A tyrosine sits on a strand of the target, an isochorismatase from Burkholderiaceae, at a site that mixes hydrophobic and charged side chains. The binder is a nanobody, numbered sequentially rather than by an antibody scheme. Structures and outcomes alike come from computation, with nothing measured in a laboratory.

Target sequence: MNRVTPIQHSPYTVSVYPIEQEPGLWFATYMIAEYRNGAERIVANVAMRHDTHRSEARARQAARRAGEHAAARLRQQ

Starting nanobody: QLQLVESGGGLVQAGGSMRLSCAASRNIILYALGWHRQAPGKQRELVAKIVVDFINYADSVKGRFTISRDNTKNTVYLQMNSLKVEDTAVYYCAAQRFNVEGPYWGQGTQVTVSS

A model of the two together, with the target as the first chain:
């Protein structure tokens, strides 16, 4: 339910991957995939290892924000 | 839809080794991948997980089991060494892209460890 209303068609999809490095300490990775000609390819893969959080949800949110910001820059070019 | 099919299970004596494979119907590079297991009468438990370059194992299998993947073959593996009777379970492959799709599960492969 936290996803924004459907964005205009974009070839870029942001995936986030929360990782519990140790109990109670989370970070996340974001990946950006470009969809083209029926296939997806990775155009960004960023492990946010130094942006740690006490919960999965916060790590996921941080990576989502960073990933969507990066994807927005890709759409401008 | 991502389809996952496990294989490689069977009967093995305690102390033996076995390798499980999980074939995916399309590219898995964008997925968090894992192996879970469920013994009769117990809850399904995480065995091993690989996300990007980060790997986690359940304490009960550390040092004995190894998860790996081959993105060119769309396959994830679980190498199981020094098997114990308590490793007997149905093993399931799982894949997920958070905020996009999944989780997807295979139908499972039986591993039976006899003493």
């Amino acid at each position: 339910m936290n996803r924004v209303t459907p964005i205009q068609h974009s070839p870029y999809t942001v995936s986030v991957y929360p990782i519990e490095q140790e109990p109670g300490l989370w970070f996340a990775t974001y990946m950006i995939a470009e969809y083209r000609n029926g296939a997806e390819r990775i155009v960004a893969n960023v492990a946010m290892r130094h942006d740690t959080h006490r919960s999965e949800a916060r790590a996921r949110q941080a990576a989502r924000r960073a990933g969507e910001h990066a994807a927005a820059r890709l759409r401008q070019q | 839809q991502l389809q996952l099919v496990e294989s490689g299970g069977g009967l093995v004596q305690a102390g033996g080794s076995m390798r499980l494979s999980c074939a995916a119907s399309r590219n898995i590079i964008l997925y968090a991948l894992g192996w879970h297991r469920q013994a009769p009468g117990k809850q399904r438990e995480l065995v091993a997980k690989i996300v990007v370059d980060f790997i986690n194992y359940a304490d009960s299998v550390k040092g004995r089991f190894t998860i790996s993947r081959d993105n060119t073959k769309n396959t994830v593996y679980l190498q199981m060494n020094s098997l114990k009777v308590e490793d007997t379970a149905v093993y399931y492959c799982a894949a997920q892209r958070f905020n996009v799709e999944g989780p997807y599960w295979g139908q499972g492969t039986q591993v039976t460890v006899s003493s």

Each design adds mutations to the template, the best nanobody so far, and is compared with it. The first template is the starting sequence, which cannot be placed reliably on the target.

What happens with arginine in place of Leu30 in CDR1 and glycine in place of Asn99 in CDR3?

Prediction: Affinity decreases. Neither this design nor the template has a dependable pose, so contacts cannot explain the loss.

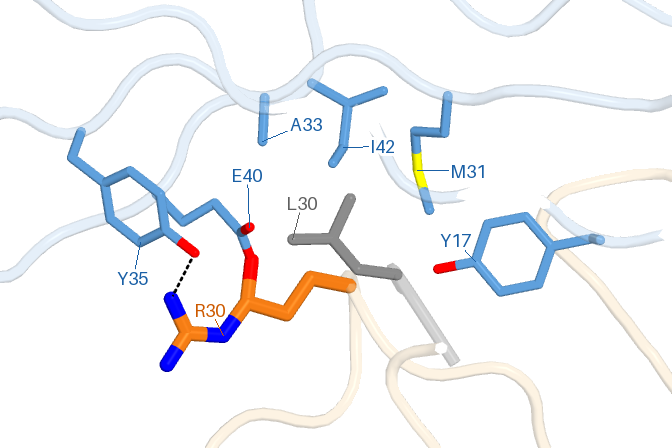
Arginine (orange, new) in place of Leu30 (gray, old), with target residues in blue, including Tyr17, Met31 and Glu40. Only one of the repeated predictions is pictured each time, with dashes for its possible hydrogen bonds; the text counts only contacts that most of the models share.

What about tyrosine in place of Phe54 and threonine in place of Ile55 in CDR2, with leucine in place of Pro103 in CDR3?

Prediction: The combination is deleterious. The binder's placement stays uncertain, and so does the cause.

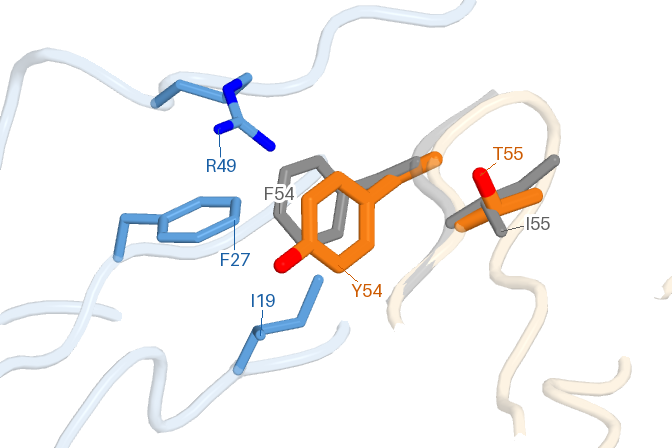
Tyrosine and threonine in place of Phe54 and Ile55, the old binder overlaid on the new pose, with target Ile19, Phe27 and Arg49.

How does the nanobody fare with tryptophan in place of Leu30, valine in place of Tyr31 and isoleucine in place of Val100?

Prediction: Affinity decreases. These hydrophobic replacements in CDR1 and CDR3 yield no trustworthy interface to interpret.

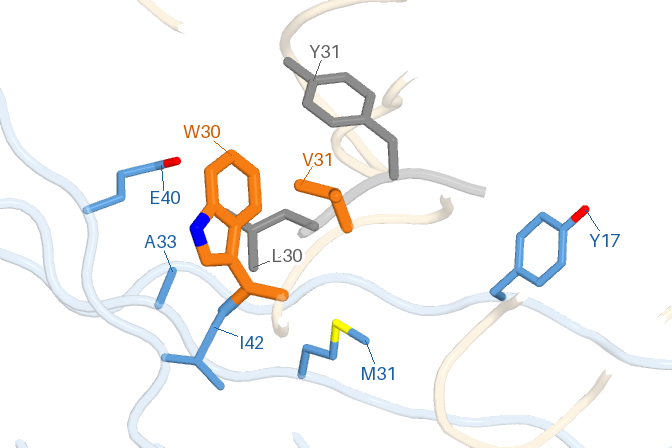
Tryptophan and valine in place of Leu30 and Tyr31, with target Tyr17, Met31 and Ile42.

What follows from serine in place of Val52 in CDR2 and glutamate in place of Asn99?

Prediction: The pair is roughly neutral, and the template stays. A pose does emerge, in which the negatively charged Glu99 forms salt bridges with the target's helical Arg60 and Arg64, while Ser52 grazes target Met31 and Asn45. These contacts do not explain the absence of a gain.

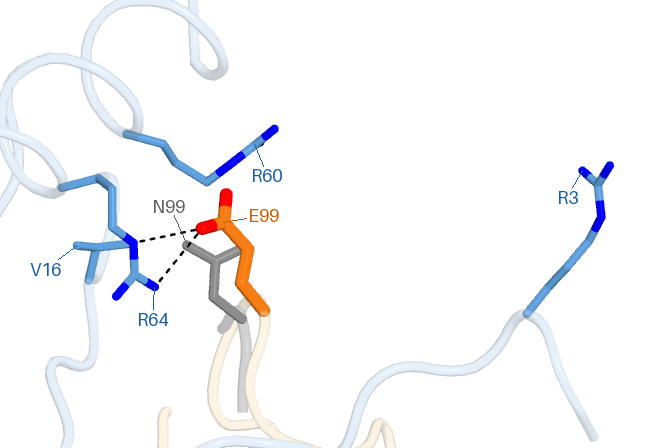
Glutamate in place of Asn99, with target Val16, Arg60 and Arg64.

What is the effect of isoleucine in place of Tyr31 and threonine in place of Val52?

Prediction: It is deleterious. CDR1 loses an aromatic ring and CDR2 gains a hydroxyl, but without a reliable pose the reason is unclear.

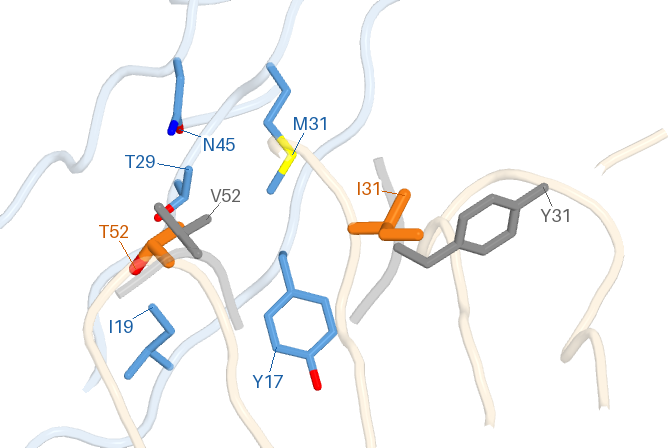
Isoleucine and threonine in place of Tyr31 and Val52, with target Tyr17, Thr29 and Asn45.

What about arginine in place of both Leu30 and Asn99, with threonine in place of Val100?

Prediction: Affinity decreases. Added positive charge might be unwelcome near the target's arginines, though there is no settled pose to support that idea.

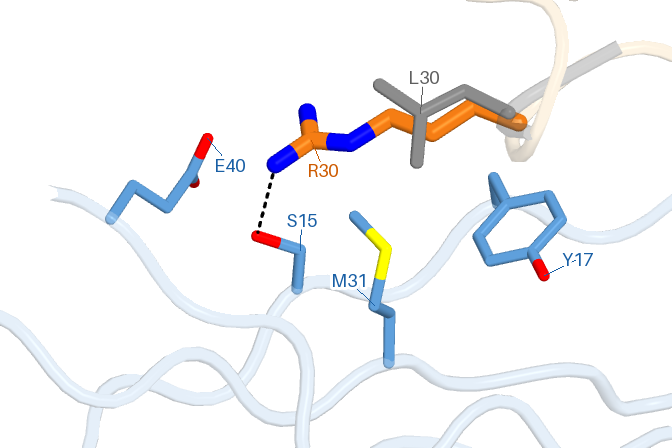
Arginine in place of Leu30, the old binder overlaid on the new pose, with target Tyr17, Met31 and Glu40.

What happens with phenylalanine in place of Leu30 and aspartate in place of Asn99?

Prediction: Affinity increases greatly, and this design becomes the template. The previously unplaced binder now has a defined pose. Its Phe30 rests against target Met31, Ala33, Glu40, Arg41 and Ile42 and makes a backbone hydrogen bond to target Tyr17. Its Asp99 forms salt bridges with target Arg60 and Arg64.

A ring on a partly hydrophobic patch and a carboxylate beside positive charges plausibly anchor CDR1 and CDR3 together. Neither mutation can be credited alone.

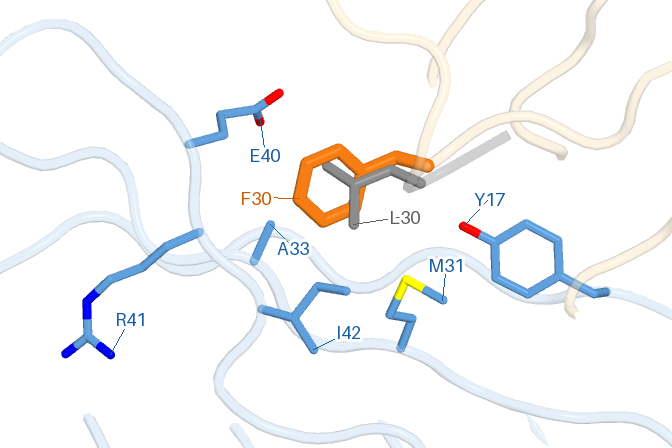
Phenylalanine in place of Leu30, with target Tyr17, Met31, Ala33, Glu40, Arg41 and Ile42.

What comes of glycine in place of Ile29 in CDR1, with tyrosine in place of both Phe54 and Pro103?

Prediction: The set is beneficial, and all three mutations join the template. Where Ile29 leaned on target Ile42, Gly29 only brushes that residue and Met31. Tyr54 keeps the old ring's contacts with target Ile19, Phe27 and Arg49. Tyr103 just reaches target Tyr17, whereas the proline had no lasting partner.

The pose also shifts. Target Tyr17 gains packing from binder Ala32 and a hydrogen bond from binder Lys49, but loses its bond to the Phe30 backbone. Binder Val52 moves from target Tyr17 and Thr29 to Asn45. The gain may reflect this reseating more than any single side chain.

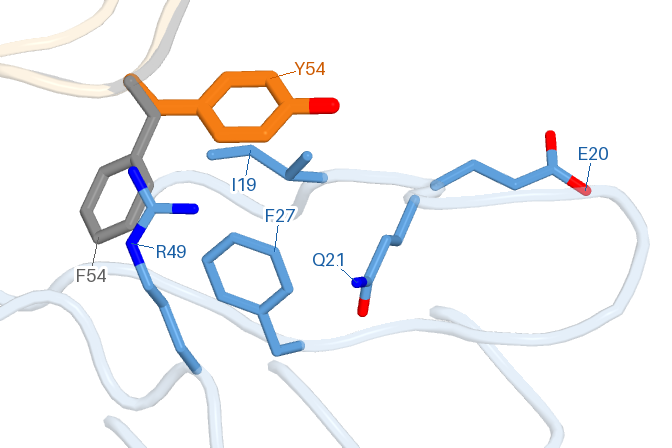
Tyrosine in place of Phe54, the old binder overlaid on the new pose, with target Ile19, Phe27 and Arg49.

How does the template respond to valine in place of Gly29 and tryptophan in place of Phe30?

Prediction: Affinity decreases sharply. Val29 lies more fully against target Ile42 than glycine does, and Trp30 adds target Ala33 to the phenylalanine's partners. The contacts do not account for the drop, although CDR1 may accommodate the extra bulk poorly.

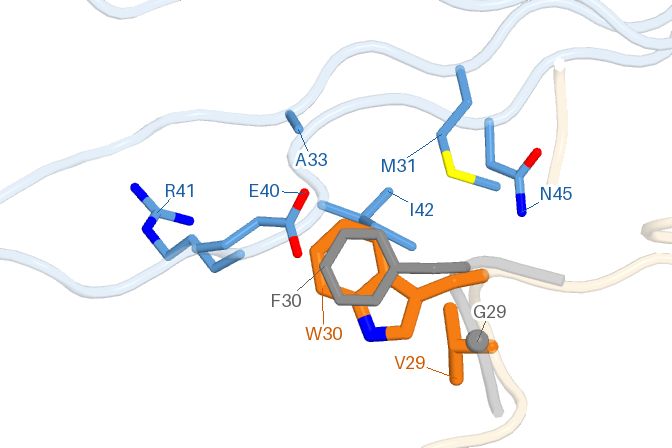
Valine and tryptophan in place of Gly29 and Phe30, with target Met31, Ala33 and Ile42.

What about glutamate in place of Val100 and proline in place of Glu101, both in CDR3?

Prediction: Affinity increases, and the template takes on both mutations. Neither position touches the target consistently before or after, and binder Tyr54 loses its packing with target Arg49, so contacts offer no explanation. Proline restricts the backbone and might steady the loop that carries Asp99.

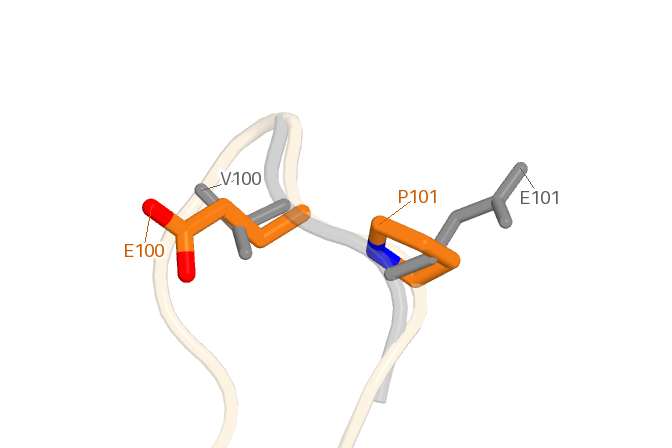
Glutamate and proline in place of Val100 and Glu101, with no target residue close enough to draw.

What follows from isoleucine in place of Gly29, glutamate in place of Gln96 and asparagine in place of Asp99?

Prediction: These mutations are strongly deleterious, and the pose becomes unreliable. In the template's CDR3, Gln96 packs against target Tyr17 and hydrogen-bonds to it. Asp99 touches target Ser15, bonds to the backbone of Val16 and pairs with Arg60 and Arg64. Asparagine has a similar shape but no charge, so lost salt bridges are a likely contributor, though the other mutations may also matter.

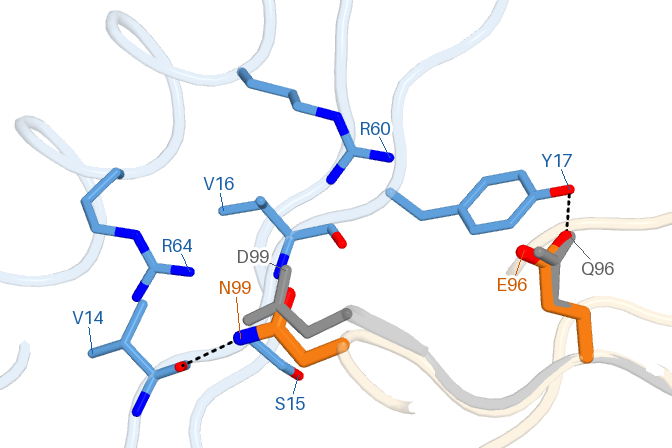
Glutamate and asparagine in place of Gln96 and Asp99, with target Tyr17, Arg60 and Arg64.

What happens with leucine in place of Val52 and glycine in place of Asp99?

Prediction: There is a large decrease in affinity. Leu52 keeps target Asn45 and adds Thr29. Gly99 retains the backbone-to-backbone hydrogen bond with target Val16 but none of the aspartate's other contacts. Binder Asp53 also loses its salt bridge to target Arg49, and binder Phe98 its packing with Val16. The backbone bond apparently cannot make up for the missing carboxylate.

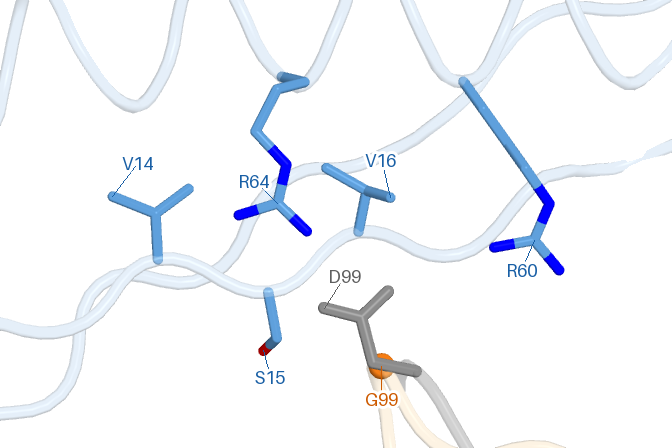
Glycine in place of Asp99, with target Val16, Arg60 and Arg64.

What is the effect of valine in place of Phe30, proline in place of Arg97 and serine in place of Asp99?

Prediction: It is highly deleterious, leaving no credible pose. The binder gives up the ring that covers target Met31 and Ile42, the CDR3 arginine that pairs with target Glu40, and the acid facing target Arg60 and Arg64. Any of these losses could contribute.

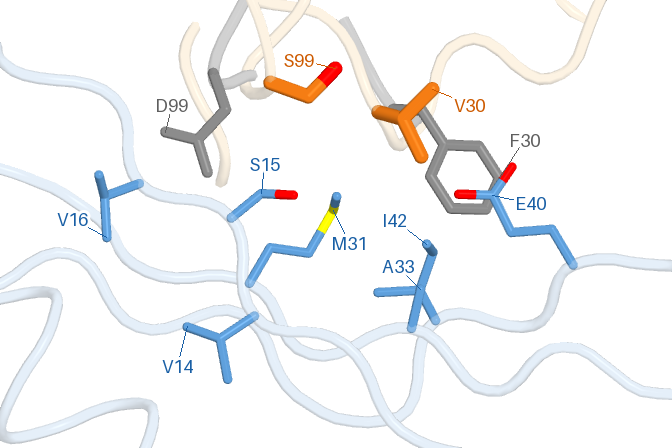
Valine and serine in place of Phe30 and Asp99, with target Ser15, Val16, Met31 and Ile42.

How does the nanobody fare with valine in place of Ala32 in CDR1 and alanine in place of Val51 in CDR2?

Prediction: Affinity decreases steeply, and the binder can no longer be placed with confidence. Both original residues sit against target Tyr17, and Val51 also meets target Ile19. Enlarging one may crowd the tyrosine, while shrinking the other may leave a gap.

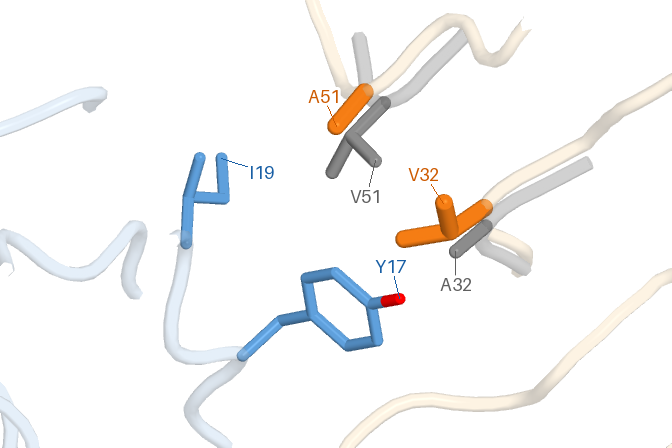
Valine and alanine in place of Ala32 and Val51, with target Tyr17 and Ile19.

What about threonine in place of Val52 and tyrosine in place of Asp99?

Prediction: The pair is strongly deleterious, and no clear pose remains. Threonine resembles in size the valine that meets target Asn45. Tyrosine, bulky and uncharged, cannot reproduce the salt bridges to target Arg60 and Arg64, making it the likelier cause.

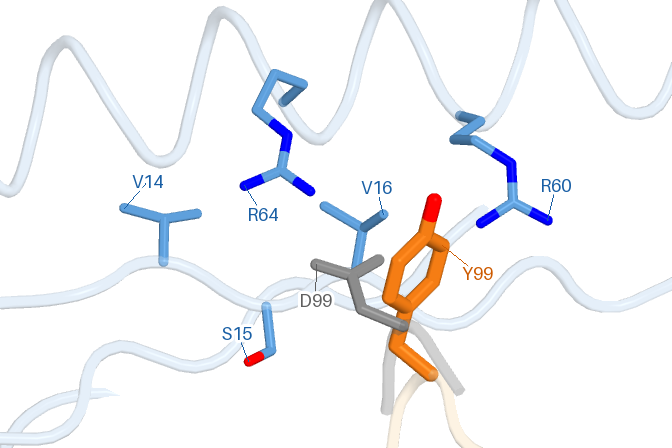
Tyrosine in place of Asp99, with target Val16, Arg60 and Arg64.

What comes of aspartate in place of Phe30, glycine in place of Lys49 in CDR2 and phenylalanine in place of Asp99?

Prediction: Affinity decreases greatly, and the binder adopts a different pose. Asp30 leaves the patch around target Met31 for a hydrogen bond with His69 and a salt bridge with Arg73. Phe99 abandons target Arg60 and Arg64 for Ala70, Arg73 and Leu74, and Gly49 loses the lysine's hold on target Tyr17. Swapping ring and acid probably mismatches both original patches, and the new contacts do not appear to compensate.

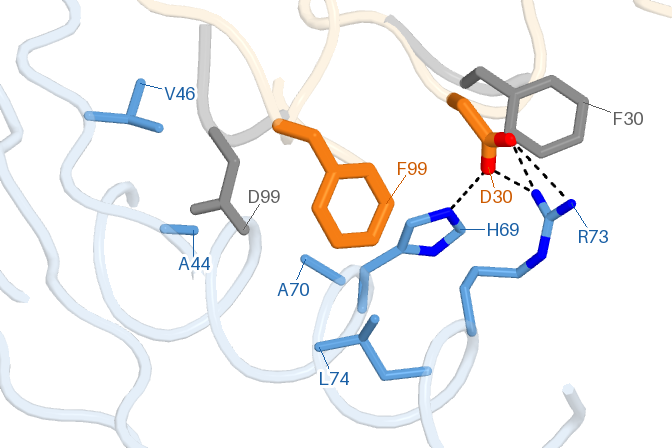
Aspartate and phenylalanine in place of Phe30 and Asp99, the old binder overlaid on the new pose, with target His69, Ala70, Arg73 and Leu74.

What happens with glutamate in place of Phe30, leucine in place of Tyr54 and isoleucine in place of Phe98?

Prediction: The combination is severely deleterious, and the placement turns uncertain. Each CDR loses a ring. In the template, Phe30 covers the patch around target Ile42, Tyr54 meets target Ile19 and Phe27, and Phe98 spans target Ser15, Val16, Tyr17, Thr29 and Met31. Flat aromatic faces may suit these strands better than branched or charged side chains do.

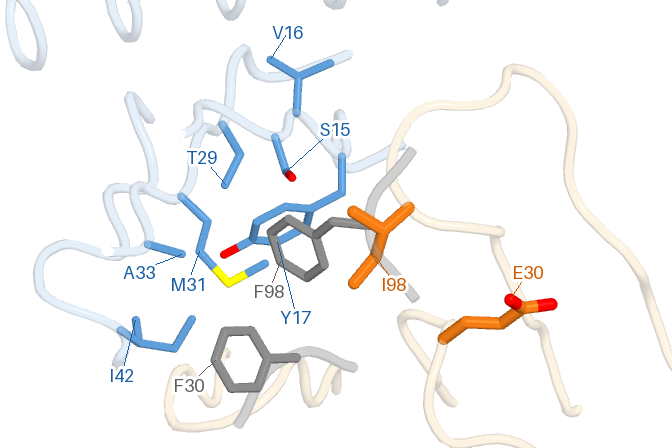
Glutamate and isoleucine in place of Phe30 and Phe98, with target Tyr17, Thr29, Met31 and Ile42.

The best design overall carries Gly29, Phe30, Tyr54, Asp99, Glu100, Pro101 and Tyr103. It has a confidently modelled interface and far higher predicted affinity than the start.

Its sequence: QLQLVESGGGLVQAGGSMRLSCAASRNIGFYALGWHRQAPGKQRELVAKIVVDYINYADSVKGRFTISRDNTKNTVYLQMNSLKVEDTAVYYCAAQRFDEPGYYWGQGTQVTVSS

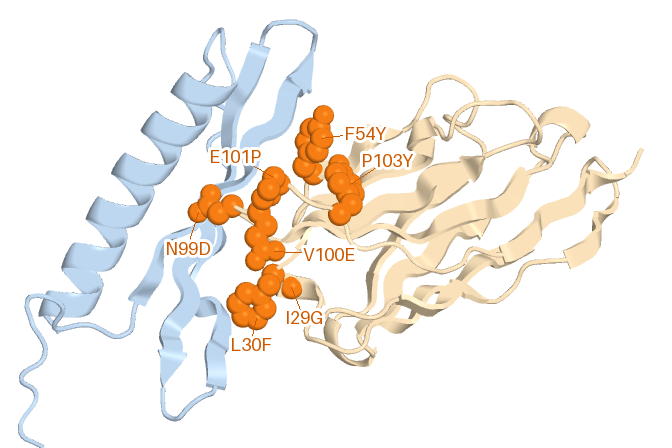
The whole final complex, target in pale blue and binder in pale orange, with side chains that differ from the start as orange spheres.

The predictions favor aspartate at binder position 99, facing target Arg60 and Arg64, together with phenylalanine at position 30, against target Met31 and Ile42. They also favor a close fit around target Tyr17, supplied by the binder's small Ala32, hydrophobic Val51, aromatic Phe98 and hydrogen-bonding Lys49 and Gln96. A ring at binder position 54 covers target Ile19 and Phe27, binder Val52 meets target Asn45, and binder Asp53 and Arg97 complement the charges of target Arg49 and Glu40.

Since the mutations come in groups, each single-position preference is an inference. With that caution, the predictions argue against removing the charge at binder position 99, putting a charged or small side chain at 30, enlarging 29 and 30 together, stripping out the aromatic rings, or resizing the residues that enclose the target's Tyr17.